User: The target is a bacterial antibiotic biosynthesis monooxygenase.

Target sequence: MDIYHVWCNLKPGVDDTEFADSAHAYLQHLCEEGSLANYRLTRRKLGLGHPNLPEWNILLEFEDMTQMDQAFSSVASRADPVESFHYAVNSKVQDVFFALYRDFPDAFRERGEERF

Starting nanobody: QVQLVETGGGLVQPGGSLRLSCTASGFTITNYWMRWVRQAPGKGLEWLSGIYGERGDTTYADSVKGRFTISRDNAKNTLYLQMNSLQPDDTAVYFCAALALIFFSSVSDDEELNYWGQGTQVTVSS

The two are predicted to dock like this:
Amino acid sequence: MDIYHVWCNLKPGVDDTEFADSAHAYLQHLCEEGSLANYRLTRRKLGLGHPNLPEWNILLEFEDMTQMDQAFSSVASRADPVESFHYAVNSKVQDVFFALYRDFPDAFRERGEERF
Amino acid sequence: QVQLVETGGGLVQPGGSLRLSCTASGFTITNYWMRWVRQAPGKGLEWLSGIYGERGDTTYADSVKGRFTISRDNAKNTLYLQMNSLQPDDTAVYFCAALALIFFSSVSDDEELNYWGQGTQVTVSS
């Protein structure tokens, strides 16, 4: 699978449960339309972690890069209903970092050869 | 005005090679996830390869890994796709595309999030 990691903080004054409700609504909608395979919404525990990482870590799981490209293209179209879901989340966050990861090992990894 | 213009498509024999070029104007390609996507006759879009960031980190679909190579020339604001060992099922319209990665980031209403070229036809036939 291809796994898109998002780290973010909430903007000042944003209610954490309201953000969580909006994030679940958004990501569940993407799952229902087939644009996202699975997700996890997680929050830092006990303040434990690298000080530069934001408080929230959100994992977006895609079957492949084609599904991921379709999902991002849908959001980028600014078309409802996806735009309304995205805005409800995007308007609440700041300090966003992201990275793309994949399951490892993968079908193309040979021992002693780097092929990323 | 923002544009992506693909060139280098055409007719090629099985086992042959082509190099596609995509020149961007109106934006800087290093700020976007630049990718190649194709559409075969009667089929949906298939993501092939992407390149991102100042380092130019590259990724490939399993169907093309080892045969296709994505690259870019940041000074010319141009993306490339080298296609080797072409087969008839590689026949498609090939698109260059730029995508802002925005799932949880703030973006102004004036920013374009997804740019596409018009596409270039690649036909692999005897």

Every structure and every effect on binding here comes from computation, with no experiment behind it.

The first mutant is L99→A in the binder's CDR3, numbering sequentially along each chain. What happens?

Model: The starting design has no reliable pose on the target, so I can't say what L99 or its other residues touch. Predicted affinity falls with alanine. The mutant can't be placed either, so the loss of useful hydrophobic surface is only a possible cause.

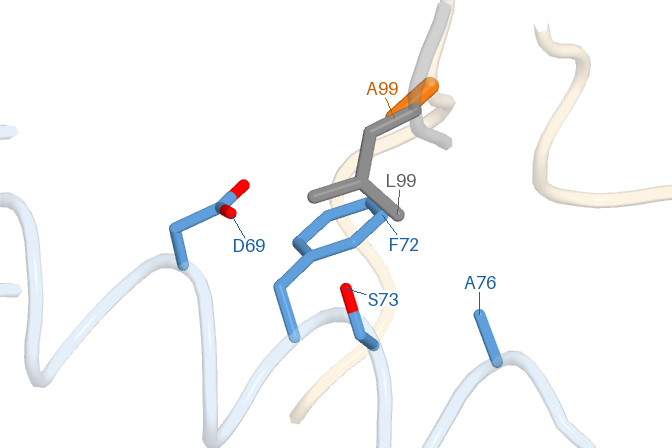
L99→A with target D69, F72, S73 and A76, showing the old side chain in gray, the new in orange and target residues in blue. In every panel, a dashed line is a polar contact in that particular model; the discussion ignores those that don't recur across predictions.

User: What about I102→A, in the same loop?

Model: Predicted binding stays about level, and the starting design remains the current lead. The pose is still uncertain, but isoleucine's full bulk seems unnecessary here.

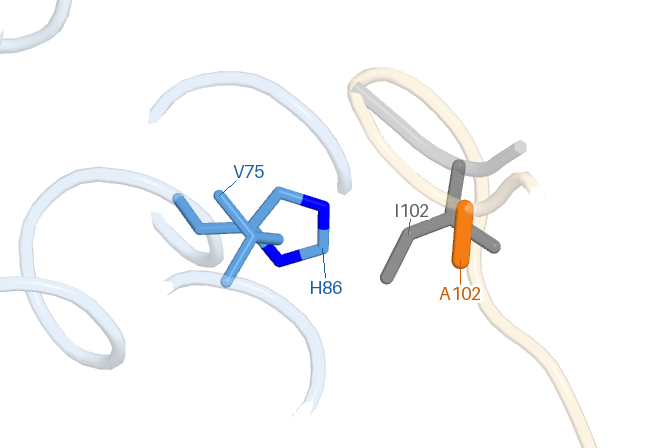
I102→A with target V75 and H86.

User: How does W33→E + T58→M, in CDR1 and CDR2, fare?

Model: The pair is expected to hurt. It exchanges a large aromatic ring for an acid and a small polar side chain for a longer nonpolar one. No trustworthy contacts emerge, and either edit could be responsible.

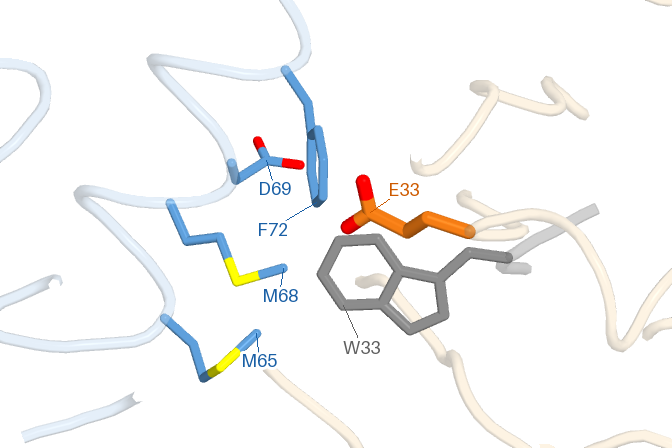
W33→E with target M65, M68, D69 and F72.

User: And R35→K + L101→N, in CDR1 and CDR3?

Model: This mutant is predicted to weaken binding. Lysine keeps the charge but offers fewer hydrogen-bonding options, while asparagine makes a hydrophobic position polar. Either might matter, and there is no dependable structure to consult.

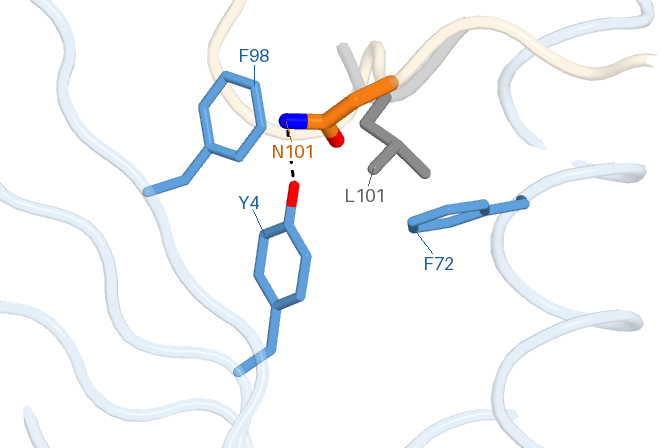
L101→N with target Y4, F72 and F98.

User: What does W33→L + L99→K do?

Model: Predicted affinity falls, and the placement remains unresolved. Both alanine and lysine at binder position 99 appear in poorer mutants, which fits a preference for leucine, though losing the tryptophan may also contribute.

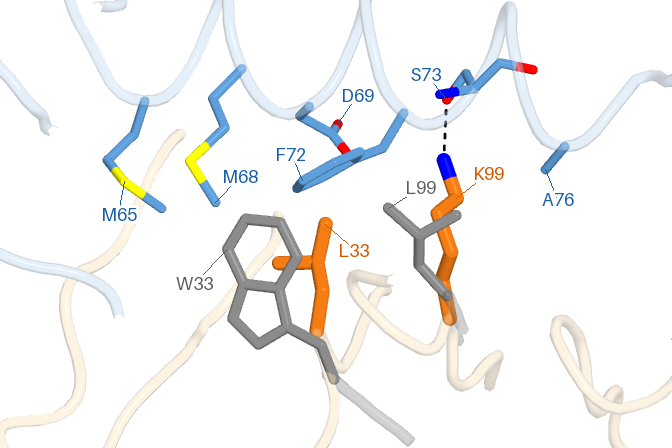
W33→L + L99→K with target M65, D69, F72 and S73.

User: Further along CDR3, what about F103→R + S105→T?

Model: Together they are expected to hurt. Replacing a nonpolar ring with a charge is a bigger chemical change than adding a methyl group, but the edits come together and there are no reliable contacts to explain the result.

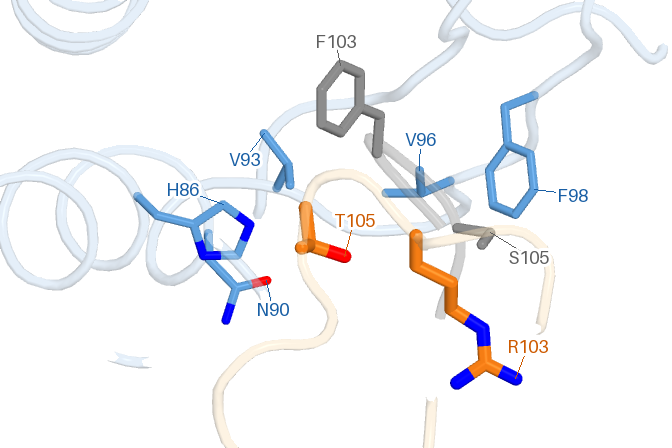
F103→R + S105→T with target H86, N90, V93, V96 and F98, the old binder laid onto the new pose.

User: And F103→S alone?

Model: Serine is predicted to weaken binding. Although the pose is unsettled, this single edit suggests that binder position 103 benefits from a sizeable hydrophobic side chain, which also fits the arginine mutant.

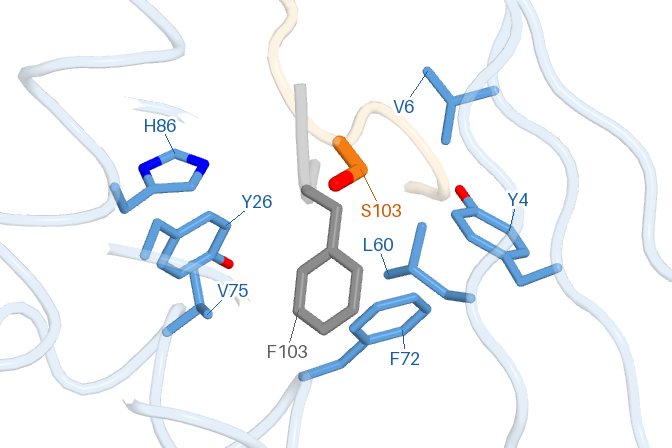
F103→S with target Y26, L60, F72, V75 and H86.

User: How about F104→Y + E111→Q, both in CDR3?

Model: Predicted affinity falls. One edit adds a hydroxyl to the ring and the other removes a negative charge. Burying an unpaired hydroxyl can be costly, but without a credible pose that remains a guess.

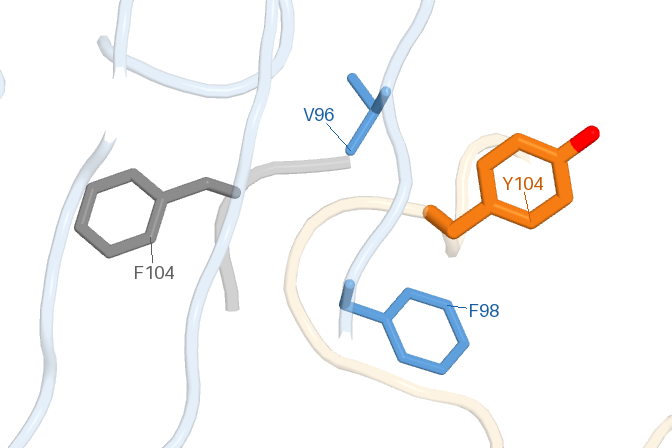
F104→Y with target V96 and F98, the old binder laid onto the new pose.

User: What comes of S106→N + D109→P, also in CDR3?

Model: There is little change in predicted binding, and the mutant is not kept. Its position on the target is unclear, though the loop appears to tolerate the amide and the rigid proline together.

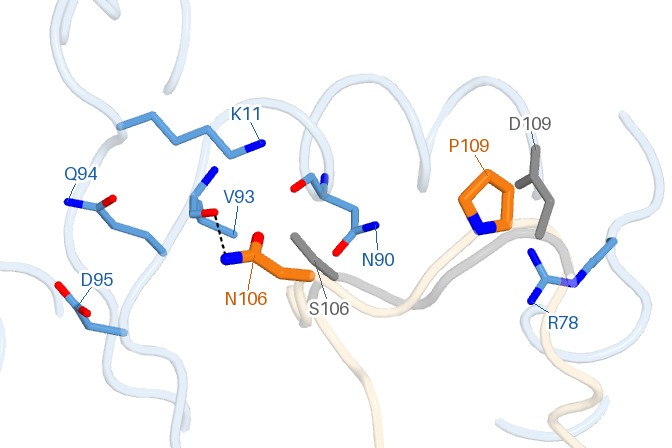
S106→N + D109→P with target K11, R78, N90 and V93.

User: And W33→Y + L101→F?

Model: Predicted affinity is about the same, so the starting design is still the current lead. This mutant can be placed, however. Binder Y33 grazes target M65, and binder F101 sits against target Y4, M68, F72 and F98. Those largely aromatic neighbors suit phenylalanine, so the contacts don't explain the lack of gain.

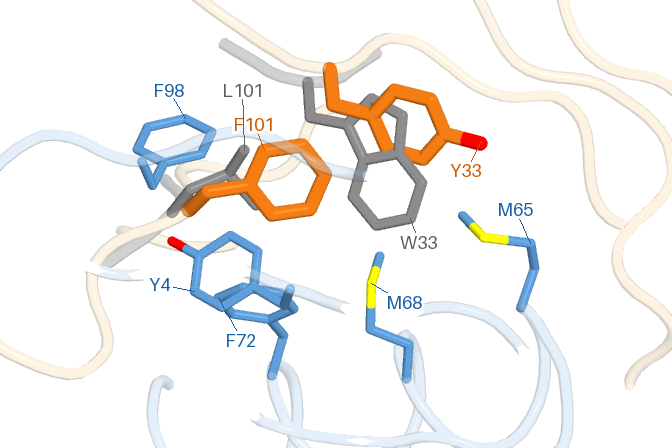
W33→Y + L101→F with target Y4, M65, M68, F72 and F98.

User: What about N114→Q, toward the end of CDR3?

Model: Predicted affinity rises, and this mutant becomes the current lead. Binder Q114 rests against A76 on a target helix. Glutamine keeps the amide and adds one methylene, so the extra reach may help seat the loop, although asparagine's contacts aren't available for comparison.

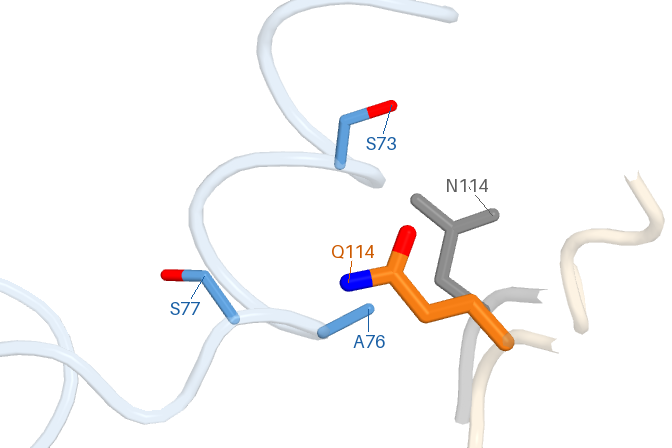
N114→Q with target S73, A76 and S77.

User: With that edit in place, what does W33→Y + S105→T do?

Model: In the current lead, binder W33 lies against target M65, and binder S105 has a backbone hydrogen bond to target N90. The pair leaves predicted binding essentially unchanged and is not carried forward. The tyrosine only brushes target M65 and D69, while the threonine keeps the backbone bond and adds contact with target V96. A small loss and a small gain may cancel.

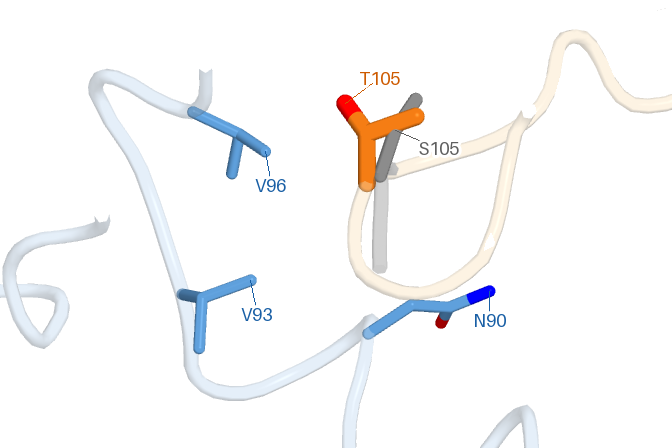
S105→T with target N90, V93 and V96.

User: How does A100→G + S108→D, in CDR3, compare?

Model: Binder A100 has no consistent contact with the target, and binder S108 just reaches target R78. The edits are expected to hurt, and the pose becomes uncertain. So little contact hardly explains the drop. Glycine may loosen the loop, or aspartate may fit poorly despite the nearby arginine.

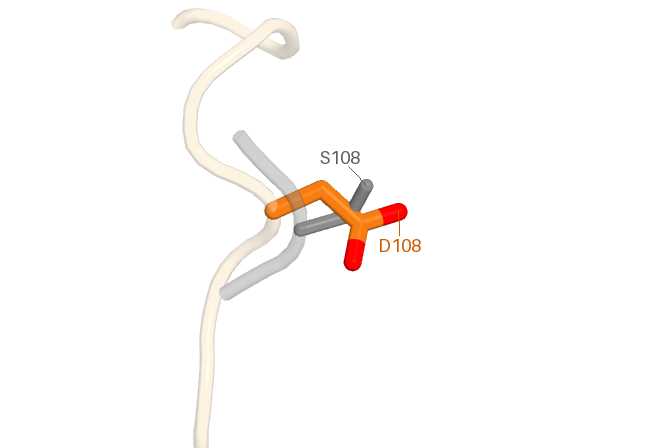
S108→D, with no target residue close enough to be drawn.

User: And I102→G?

Model: Binder I102 makes only glancing contact with target F72. Predicted affinity falls with glycine, and the mutant has no dependable placement. Since alanine is tolerated here in the starting design, added backbone flexibility is a more plausible cause than lost packing.

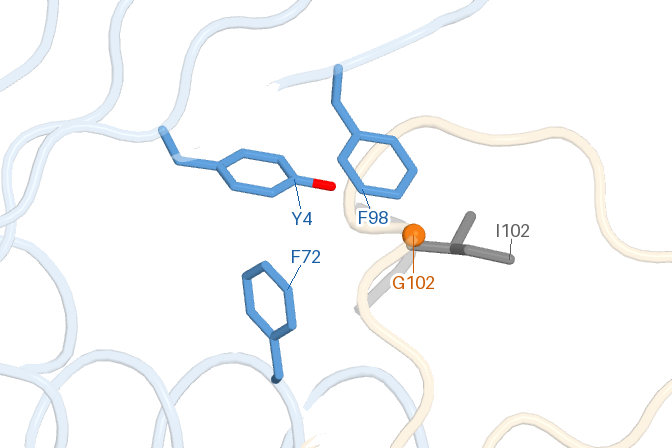
I102→G with target Y4, F72 and F98.

User: What about R35→G, back in CDR1?

Model: Binder R35 forms a salt bridge with target D69 and a hydrogen bond to target S73, one helical turn apart. Glycine is predicted to weaken binding sharply, and no reliable pose remains. Arginine's long, charged side chain probably anchors the nanobody to this helix. The earlier lysine mutant fits that reading, though it carries a second edit.

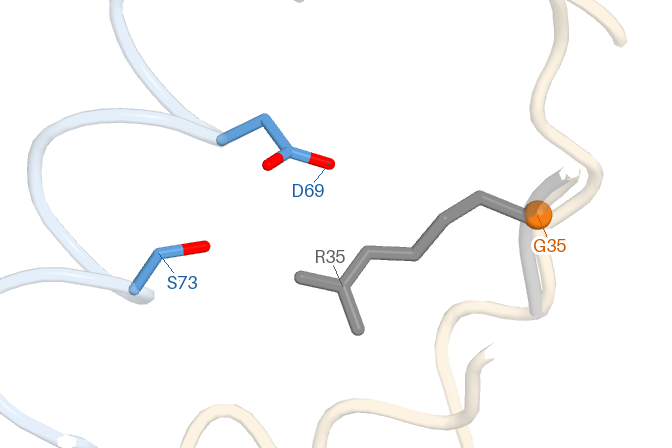
R35→G with target D69 and S73, the mutant laid onto the earlier design's pose.

User: What happens with F103→M + S106→N?

Model: Binder F103 nestles among target L30, L60, A71, F72 and V75, with a backbone hydrogen bond to target H86. Binder S106 has a backbone bond to target N90. The pair is predicted to strengthen binding and joins N114→Q in the current lead.

The methionine contacts target Y4, L60, F72 and V75, with backbone bonds to target Y26 and H86. The asparagine loses serine's bond and only skims target N90 and V93, while binder F104 gains contact with target L60. A flexible hydrophobic side chain may let the loop settle in a way that serine or arginine at 103 would not, but neither edit is tested alone.

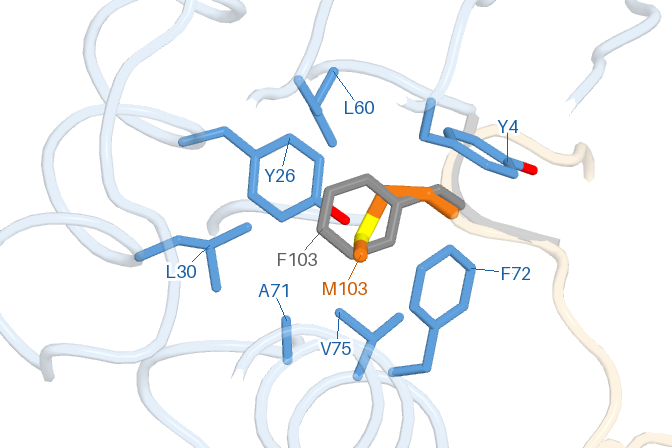
F103→M with target Y4, Y26, L30, L60, A71, F72 and V75.

User: And S105→E + D109→P on that background?

Model: Binder S105 has its backbone bond to target N90, and binder D109 has no lasting contact with the target. These edits are expected to help, and both enter the current lead.

Binder E105 makes a backbone bond to target H86 and leans on target V96, while binder P109 lightly touches target R78. Binder N106 now packs against target N90, and binder L113 against target R78. In exchange, binder L101 loses its backbone bond to target Y4 and its contact with target M68, and binder M103 no longer packs against target Y4. Glutamate forms no salt bridge, so a shift of the loop seems likelier than charge pairing as the reason. The credit belongs to the pair.

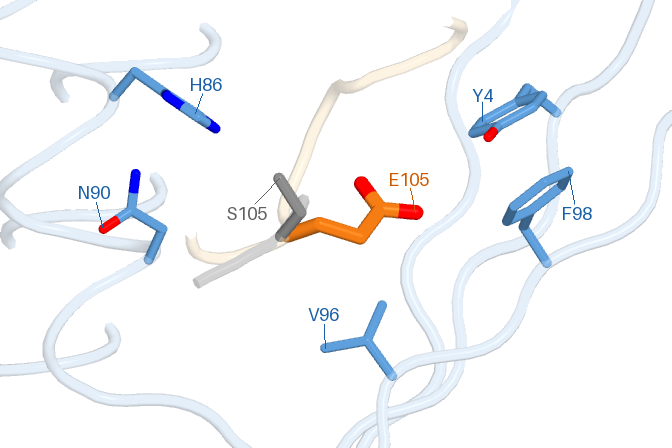
S105→E with target Y4, H86, N90, V96 and F98.

User: Which design comes out best overall?

Model: It is the one carrying F103→M + S105→E + S106→N + D109→P + N114→Q. Its predicted binding is far stronger than the starting design's, and its interface is modelled with confidence.

Final sequence: QVQLVETGGGLVQPGGSLRLSCTASGFTITNYWMRWVRQAPGKGLEWLSGIYGERGDTTYADSVKGRFTISRDNAKNTLYLQMNSLQPDDTAVYFCAALALIMFENVSPDEELQYWGQGTQVTVSS

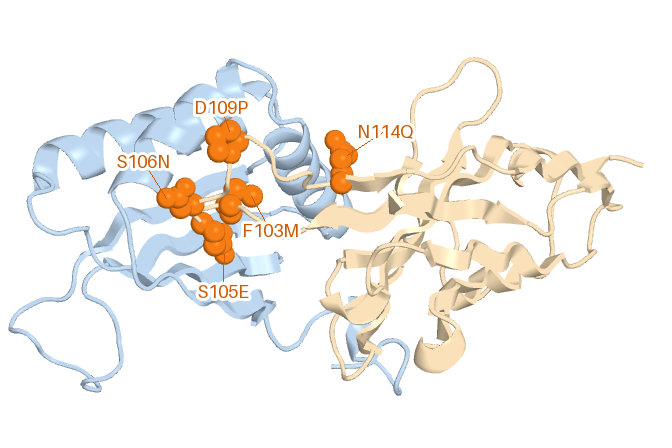
The whole final complex, with the target pale blue, the binder pale orange and side chains that differ from the start as orange spheres.

User: So what does this target want from a binder?

Model: The predictions favor a hydrophobic CDR3 beside a charged anchor. The anchor is binder R35, paired with target D69 and S73. In CDR3, M103 contacts target Y26, L60, A71, F72 and V75, and binder F104 contacts target V6, Y26, L27, I58, L60 and V89. Binder L99 and L101 cover target F72. Sizeable nonpolar side chains appear to suit all four positions.

Further along the loop, glutamine is favored over asparagine at binder position 114, against target A76. Binder E105, N106 and P109 are supported only in combination. Backbone hydrogen bonds link the loop to target Y26, H86 and R78, so its shape probably matters alongside its side chains.

Elsewhere, binder W33 and framework W47 meet target M65 and D69, binder T59 meets target M65 and E114, and binder framework K65 rests on target F108. Of these four, only W33 is varied, and tyrosine appears tolerable there in paired edits.

Above all, the predictions argue against removing the arginine at binder position 35. They also disfavor alanine at 99, serine at 103 and glycine at 102. Less certainly, because those edits come in pairs, they discourage charged or more polar side chains at binder positions 33, 99, 101, 103 and 104.